# Mutations in a helical minibinder against Bordetella BtrW

Target, serine/threonine-protein kinase BtrW: MSSKTDTLELSVTATTATDALYWLEHIALRDRWSARLRFTLTLCADEALNNIVSHAFTPGHPAAIHLTLRQTRREVSLHIADNGAAYDPTQALSPPLARSLDDAQPGGHGLRLMRHFMHALSYQRRDGWNHLTLTSHSAPES

Starting 64-residue binder: MTLREAFEPLLDALMEAFDALREAKFNGRDGGSEEEVERAKRRFRRVRREADRALYLLEREEED

Modelled complex:
């Protein structure tokens, strides 16, 4: 049982999250992920990346996002590093009282679901980069 | 029906709505319809809100 590592370097564009989804879907098919792992990790990655693009970057900011997917027998982790402004999506503000749920900030709706689906969700700021890690236990092959 | 029992159908709906959005986005990447993507986004956001609300209520019920 060996570990696998896959990497992707992205610029920040209108398609950043979609490009990451395309990459993850190819890995999911290649490595025969369970339907639940495929669903939950791609959903959470999409939420996280859209939040990062919306909050960590402004016009004129040099923008890079690096994805690292590590897989072991028991665990799949997605590491999302970006060189944007400090932004911790695990502490994203929830509106105190939204007049409707349609007005909620992206982080407010997505964060609870990410915490529900992921076995671990962590954030660190180091050396000018945000590091967000989404961790899920791998389903057994069968 | 308990809140937990009502939550499972919402998870199924969320998966279906996300699958539709993913397909629309992939088709749009290859020249698909922007209207299809926006329609799928609206459906997904609606189902996500319902799932988020249900999960919030479940968390409060378990605190009691």
């Amino acid at each position: 049982m060996s570990s696998k590592t896959d990497t992707l370097e992205l610029s920040v564009t209108a398609t950043t999250a979609t490009d990451a989804l395309y990459w993850l879907e190819h890995i999911a098919l290649r490595d025969r992920w369970s339907a639940r792992l495929r669903f939950t990790l791609t959903l959470c990655a999409d939420e996280a990346l859209n939040n990062i693009v919306s909050h960590a970057f402004t016009p004129g900011h040099p923008a890079a996002i690096h994805l690292t997917l590590r897989q072991t027998r028991r665990e799949v982790s997605l590491h999302i590093a970006d060189n944007g402004a400090a932004y911790d999506p695990t502490q994203a503000l929830s509106p105190p009282l939204a007049r409707s749920l349609d007005d909620a900030q992206p982080g407010g709706h997505g964060l609870r679901l990410m915490r529900h689906f992921m076995h671990a969700l962590s954030y660190q700021r180091r050396d000018g980069w945000n590091h967000l890690t989404l961790t899920s236990h791998s389903a057994p092959e069968s | 029906m308990t809140l937990r029992e009502a939550f499972e159908p919402l998870l199924d709906a969320l998966m279906e709505a996300f699958d539709a959005l993913r397909e629309a986005k992939f088709n749009g990447r290859d020249g698909g319809s922007e209207e299809e993507v926006e329609r799928a986004k609206r459906r997904f956001r609606r189902v996500r809100r319902e799932a988020d609300r249900a999960l919030y209520l479940l968390e409060r019920e378990e605190e009691d």

The binder's two helices lay against a helical site containing hydrophobic target residues (L21, F39, L43, L113, F117) and charged ones (E25, R36, R38, D46, E47, R112). All structures and binding changes were computed, and none was verified experimentally. Each round modified the baseline, the best design so far. Residues belong to the binder unless marked as the target's.

## Round 1: F18W, D19F

In helix 1, F18 lay against target L21, F39, T42, L43 and D46, while D19 made no lasting contact. The pair was predicted to stabilize the complex and became the baseline. W18 kept those neighbors and hydrogen-bonded to target T42, and F19 covered target A35, R38 and F39. These gains apparently outweighed losses that included K25's salt bridge to target D46.

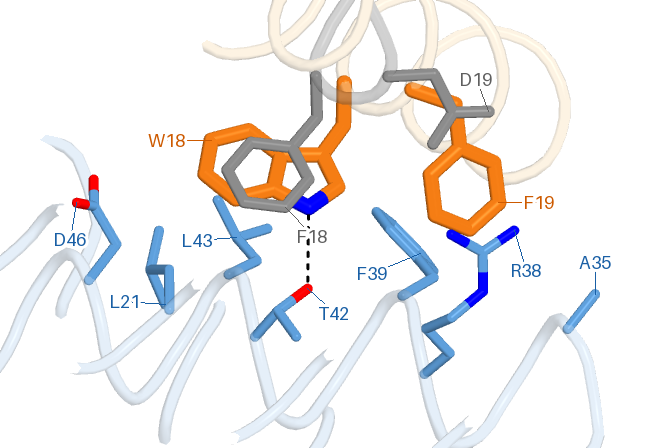
F18W and D19F (old side chains gray, new orange) beside target residues (blue) including R38, F39 and T42. In every panel, a dashed line is a polar contact in that particular model; the text follows the consensus of the predictions, so the two can differ.

## Round 2: L14F, F19W

L14 touched target F39 and F117, and F19 touched target A35, R38 and F39. Predicted affinity decreased sharply. F14 additionally reached target L43 and L113, while W19 lost target A35. The larger rings may have fitted poorly despite the added contacts.

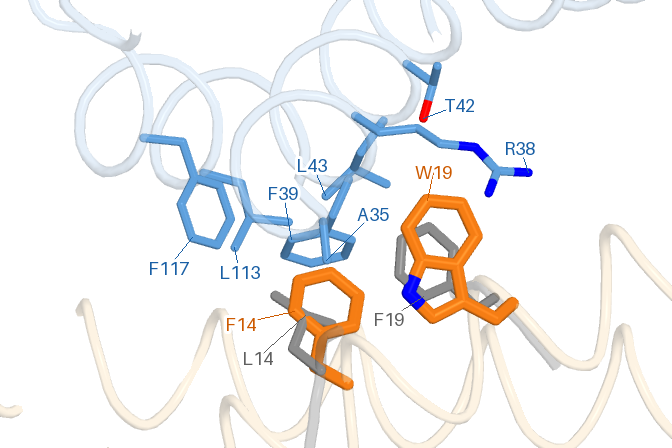
L14F and F19W with target A35, F39, L113 and F117.

## Round 3: L11V, M15Q, R22V

L11 contacted target F117, M15 contacted target F39, and R22 touched target L21 and paired with target E25. The modelled interface improved, and all three were carried forward. V11 and V22 kept the packing, though the salt bridge disappeared. Q15 stayed against target F39 and hydrogen-bonded to target R36, which also paired with D12. These new polar links plausibly helped.

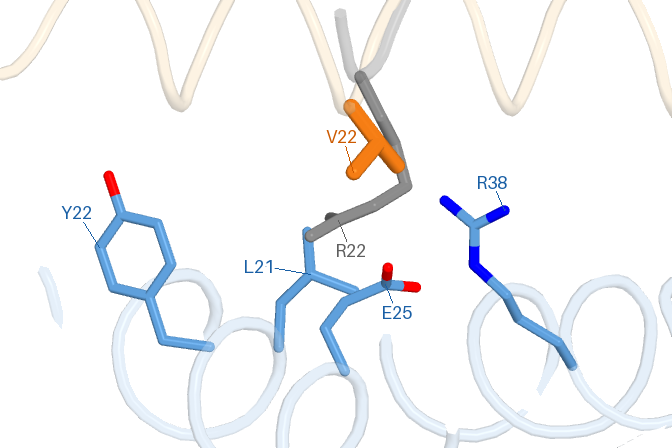
R22V with target L21, Y22, E25 and R38.

## Round 4: F19P, R29Y

F19 covered target A35, R38 and F39, and R29 hydrogen-bonded to target Y22. The mutations were predicted to destabilize the complex strongly. Neither new residue maintained contact, and proline probably disrupted helix 1.

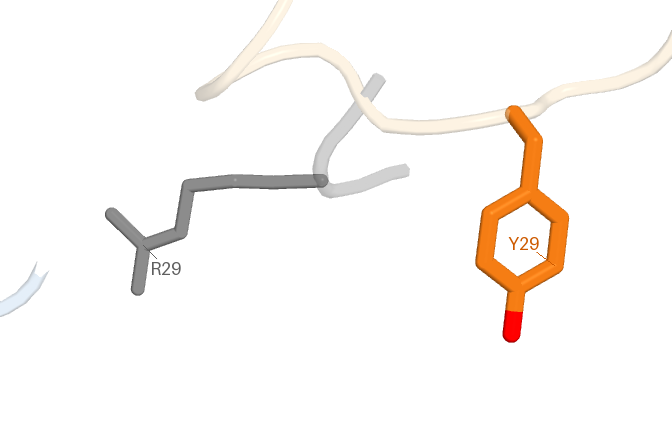
R29Y, with the old binder overlaid on the new pose and no target residue close enough to draw.

## Round 5: L14I, Q15Y, R29E, E59N

L14 touched target F39 and F117, while Q15, R29 and E59 made polar links to target R36, Y22 and R112, respectively. The set was computed to be highly unfavorable. I14 traded target F117 for L113, and all three links vanished, along with D12's salt bridge. The combined polar losses may explain the decline.

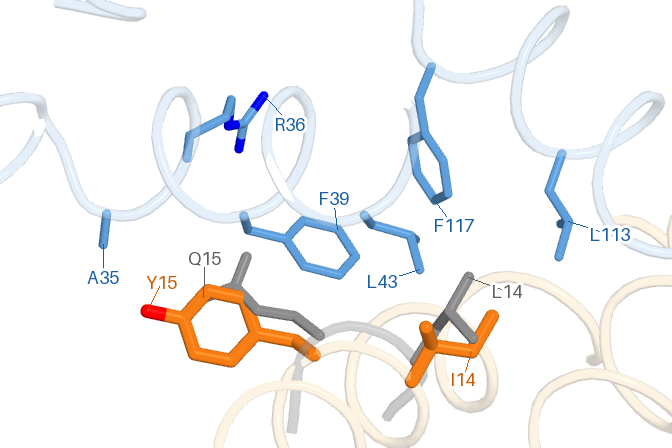
L14I and Q15Y with target R36, F39, L113 and F117.

## Round 6: F7S, F19W

F7 rested on target H116, and F19 on target A35, R38 and F39. Predicted affinity decreased. S7 lost contact and W19 retained only target R38, suggesting a cost from reduced aromatic packing at either position.

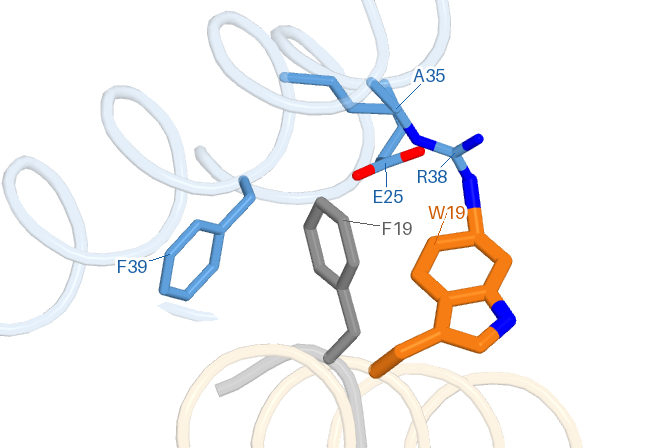
F19W with target A35, R38 and F39.

## Round 7: F19N, F26K, R49A

F19 lay over target A35, R38 and F39, F26 met target Y22 and E25, and R49 had no regular partner. Predicted binding was essentially unchanged, and the baseline stayed. N19 only grazed target F39, but K26 and E23 formed salt bridges to target E25 and R38, respectively, perhaps offsetting the lost packing.

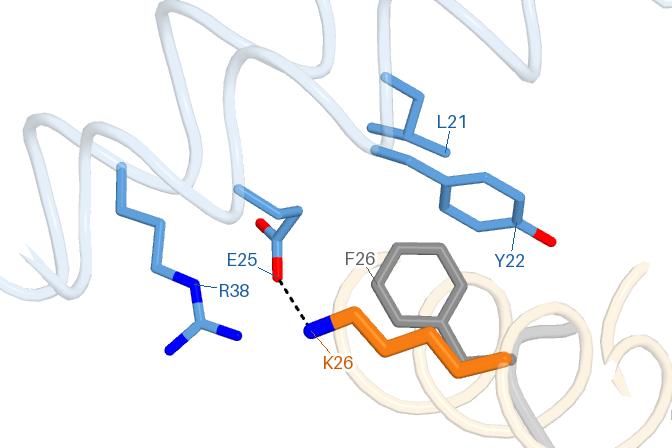
F26K with target Y22, E25 and R38.

## Round 8: L14A, F26V, F44H, L55M

L14 contacted target F39 and F117, and F26 target Y22 and E25. In helix 2, F44 touched target L43, and L55 target R112, L113 and H116. The modelled interface deteriorated markedly. A14 and H44 made only glancing contacts, V26 lost target E25, and M55 lost target L113. Thinner hydrophobic packing was the likely cause.

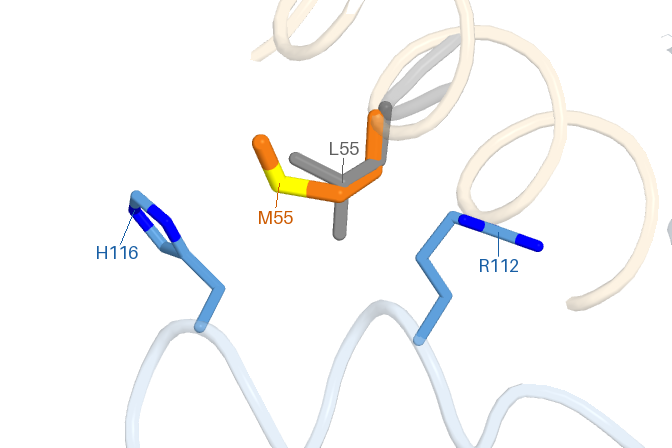
L55M with target R112 and H116, the old binder overlaid on the new pose.

## Round 9: W18N, K25H

W18 sat among target F39, T42, L43 and D46, whereas K25 only brushed target T18 and Y22. These mutations were predicted to diminish binding greatly. The variant could not be placed reliably, so its contacts were unknown. Replacing the large indole with a small amide probably removed an anchor.

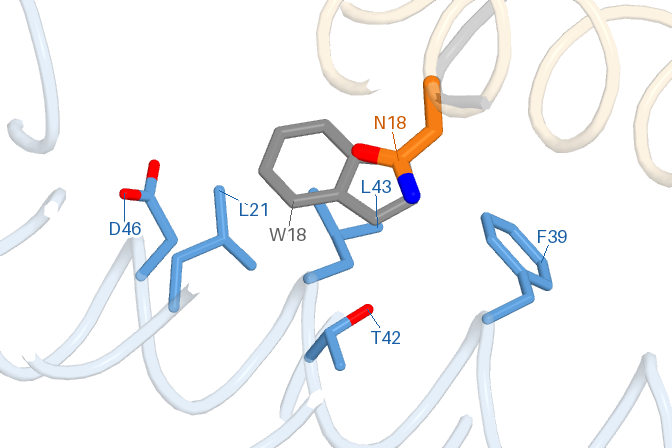
W18N overlaid on the earlier pose, with target F39, T42, L43 and D46.

## Round 10: L14I, F44W, A51E, E59K

L14 touched target F39 and F117, F44 touched target L43, A51 grazed target L113, and E59 paired with target R112. Predicted affinity decreased steeply. The binder shifted, I14 lost target F117, K59 disengaged, and R48's salt bridge to target E47 broke. Charge reversal near target R112 and a glutamate beside hydrophobic target L113 may both have contributed.

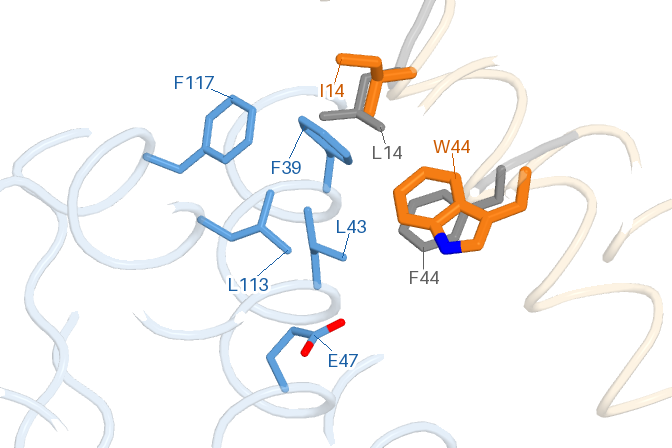
L14I and F44W with target F39, L43 and F117.

## Round 11: K25I, F26T, R29Y, L55F

K25 brushed target T18 and Y22, F26 met target Y22 and E25, R29 hydrogen-bonded to target Y22, and L55 touched target R112, L113 and H116. The combination was computed to be unfavorable. F55 added target F117, but T26 lost target E25, Y29 lacked the hydrogen bond, and D52 separated from target R112. The extra packing apparently could not compensate.

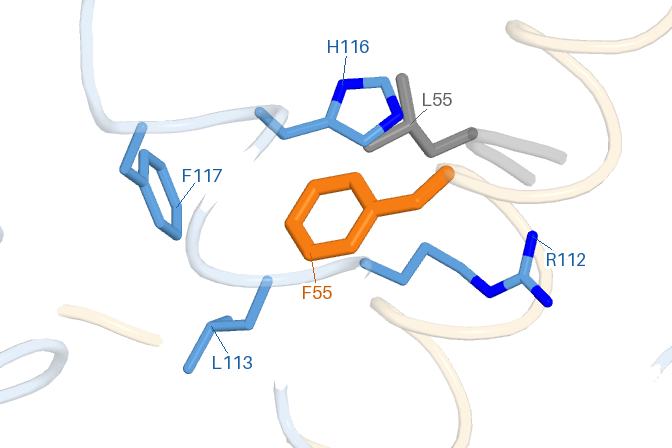
L55F with target R112, L113, H116 and F117.

## Round 12: R29M, R49P, E59Y

R29 bonded to target Y22 and E59 to target R112, while R49 was unengaged. The modelled interface deteriorated. M29 and Y59 still touched those partners, and Y59 reached target H116, but both salt bridges to target R112, from positions 52 and 59, were gone. P49 may also have distorted helix 2.

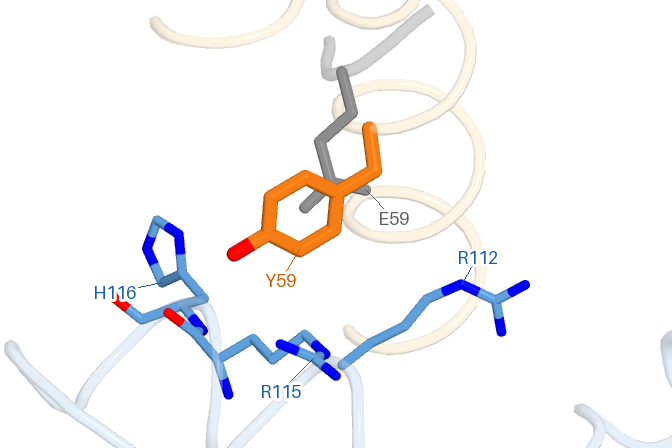
E59Y with target R112, R115 and H116.

## Round 13: R4Y, K25R, L55T, E59K

R4 had no partner, K25 brushed target T18 and Y22, L55 contacted target R112, L113 and H116, and E59 paired with target R112. The mutations were predicted to destabilize the complex. R25 bonded to target T18 and D46, but T55 kept only target H116 and K59 lost contact. The helix 2 losses seemingly dominated.

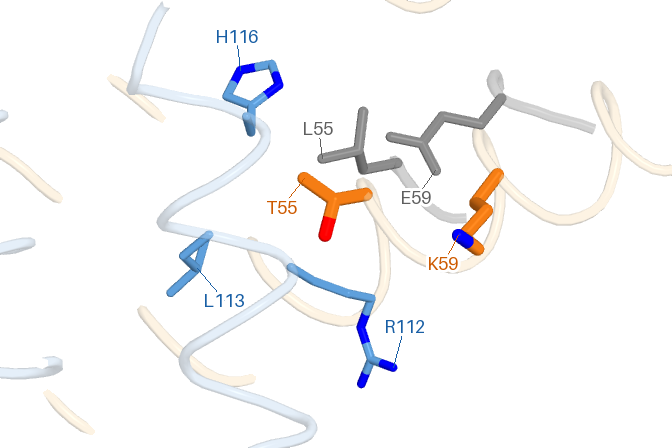
L55T and E59K with target R112, L113 and H116.

## Round 14: F26K, R29K, R48H, D64Q

F26 met target Y22 and E25, R29 hydrogen-bonded to target Y22, and R48 paired with target E47 and touched target L113. Terminal D64 was unengaged. The set was predicted to boost binding and became the baseline. K26 and E23 paired with target E25 and R38, respectively, although each also neared a like charge. H48 hydrogen-bonded to target E47 and added target H109, while K29 only grazed target Y22. Better charge matching or histidine packing may have helped.

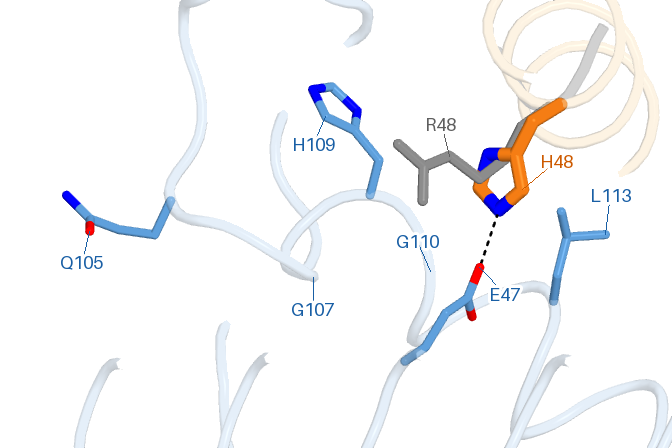
R48H with target E47, H109 and L113.

## Round 15: R53E, L57R

Neither R53 nor L57, both in helix 2, consistently touched the target. Predicted affinity held level, and the baseline stayed. The replacements were equally unengaged, which probably explained the tolerance.

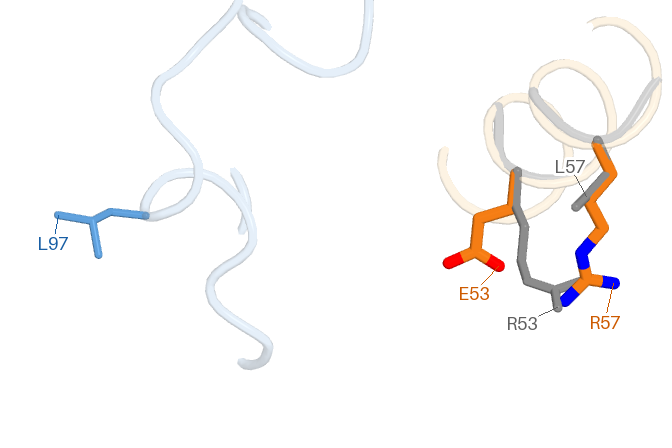
R53E and L57R with target L97.

## Round 16: L3N, K25L, H48F

L3 was unengaged, K25 made a backbone hydrogen bond with target Y22, and H48 contacted target E47, H109 and L113. The mutations were computed to be neutral and were not kept. L25 preserved the backbone bond. F48 lay against target G110 and L113, possibly substituting packing for the lost hydrogen bond.

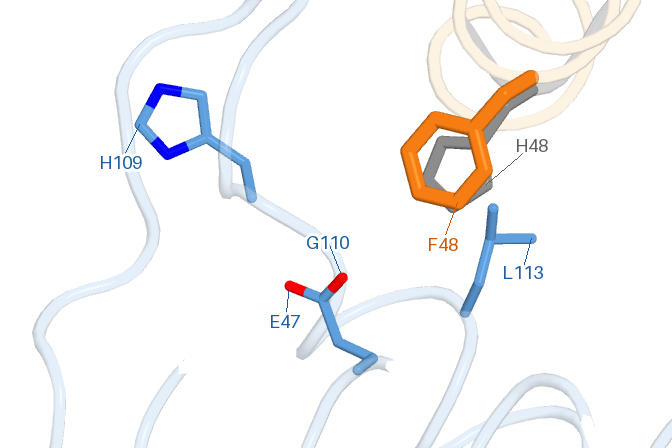
H48F with target E47, H109, G110 and L113.

## Round 17: K25L, R53E

K25 made its backbone bond with target Y22, and R53 had no partner. The modelled interface was comparable, leaving the baseline in place. The bond persisted, apparently not needing lysine, though F7 lost target L113.

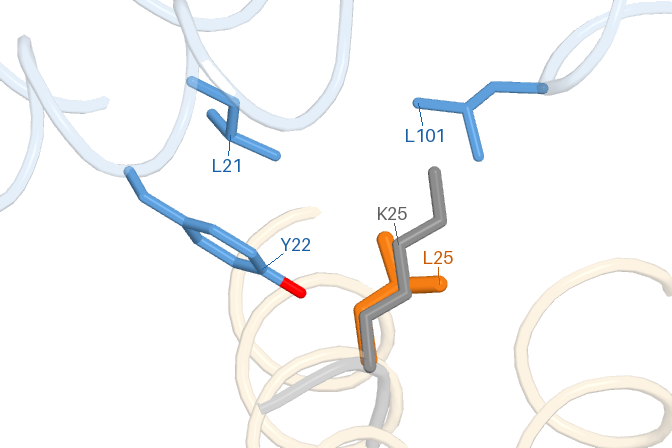
K25L with target L21, Y22 and L101.

## Final design and what the predictions favor

The best design carried the mutations of rounds 1, 3 and 14. Its interface was modelled confidently, and its predicted binding far exceeded that of the start.

Final binder: MTLREAFEPLVDALQEAWFALVEAKKNGKDGGSEEEVERAKRRFRRVHREADRALYLLEREEEQ

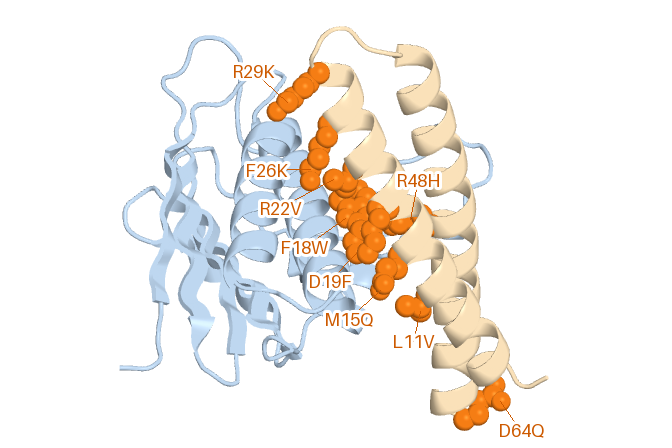
The final complex, with the target pale blue, the binder pale orange and mutated side chains as orange spheres.

Because mutations came in groups, these preferences were inferred. The predictions favored a hydrophobic center around target F39, L43, L113 and F117, with tryptophan at binder position 18 also bonding to target T42. Leucine suited 14 and 55, where every variant with a replacement, larger or smaller, fared worse. Phenylalanine suited 7, 19 and 44, although asparagine at 19 was tolerated alongside K26.

At the rim, the predictions favored complementary polar groups: D12 and Q15 for target R36, E23 for target R38, K26 for target E25, and D52 and E59 for target R112. Position 48 accepted histidine or phenylalanine, and 25, 53 and 57 tolerated changes. They argued against helical prolines, tryptophan at 19, a small polar residue at 18, and removing the acid at 59.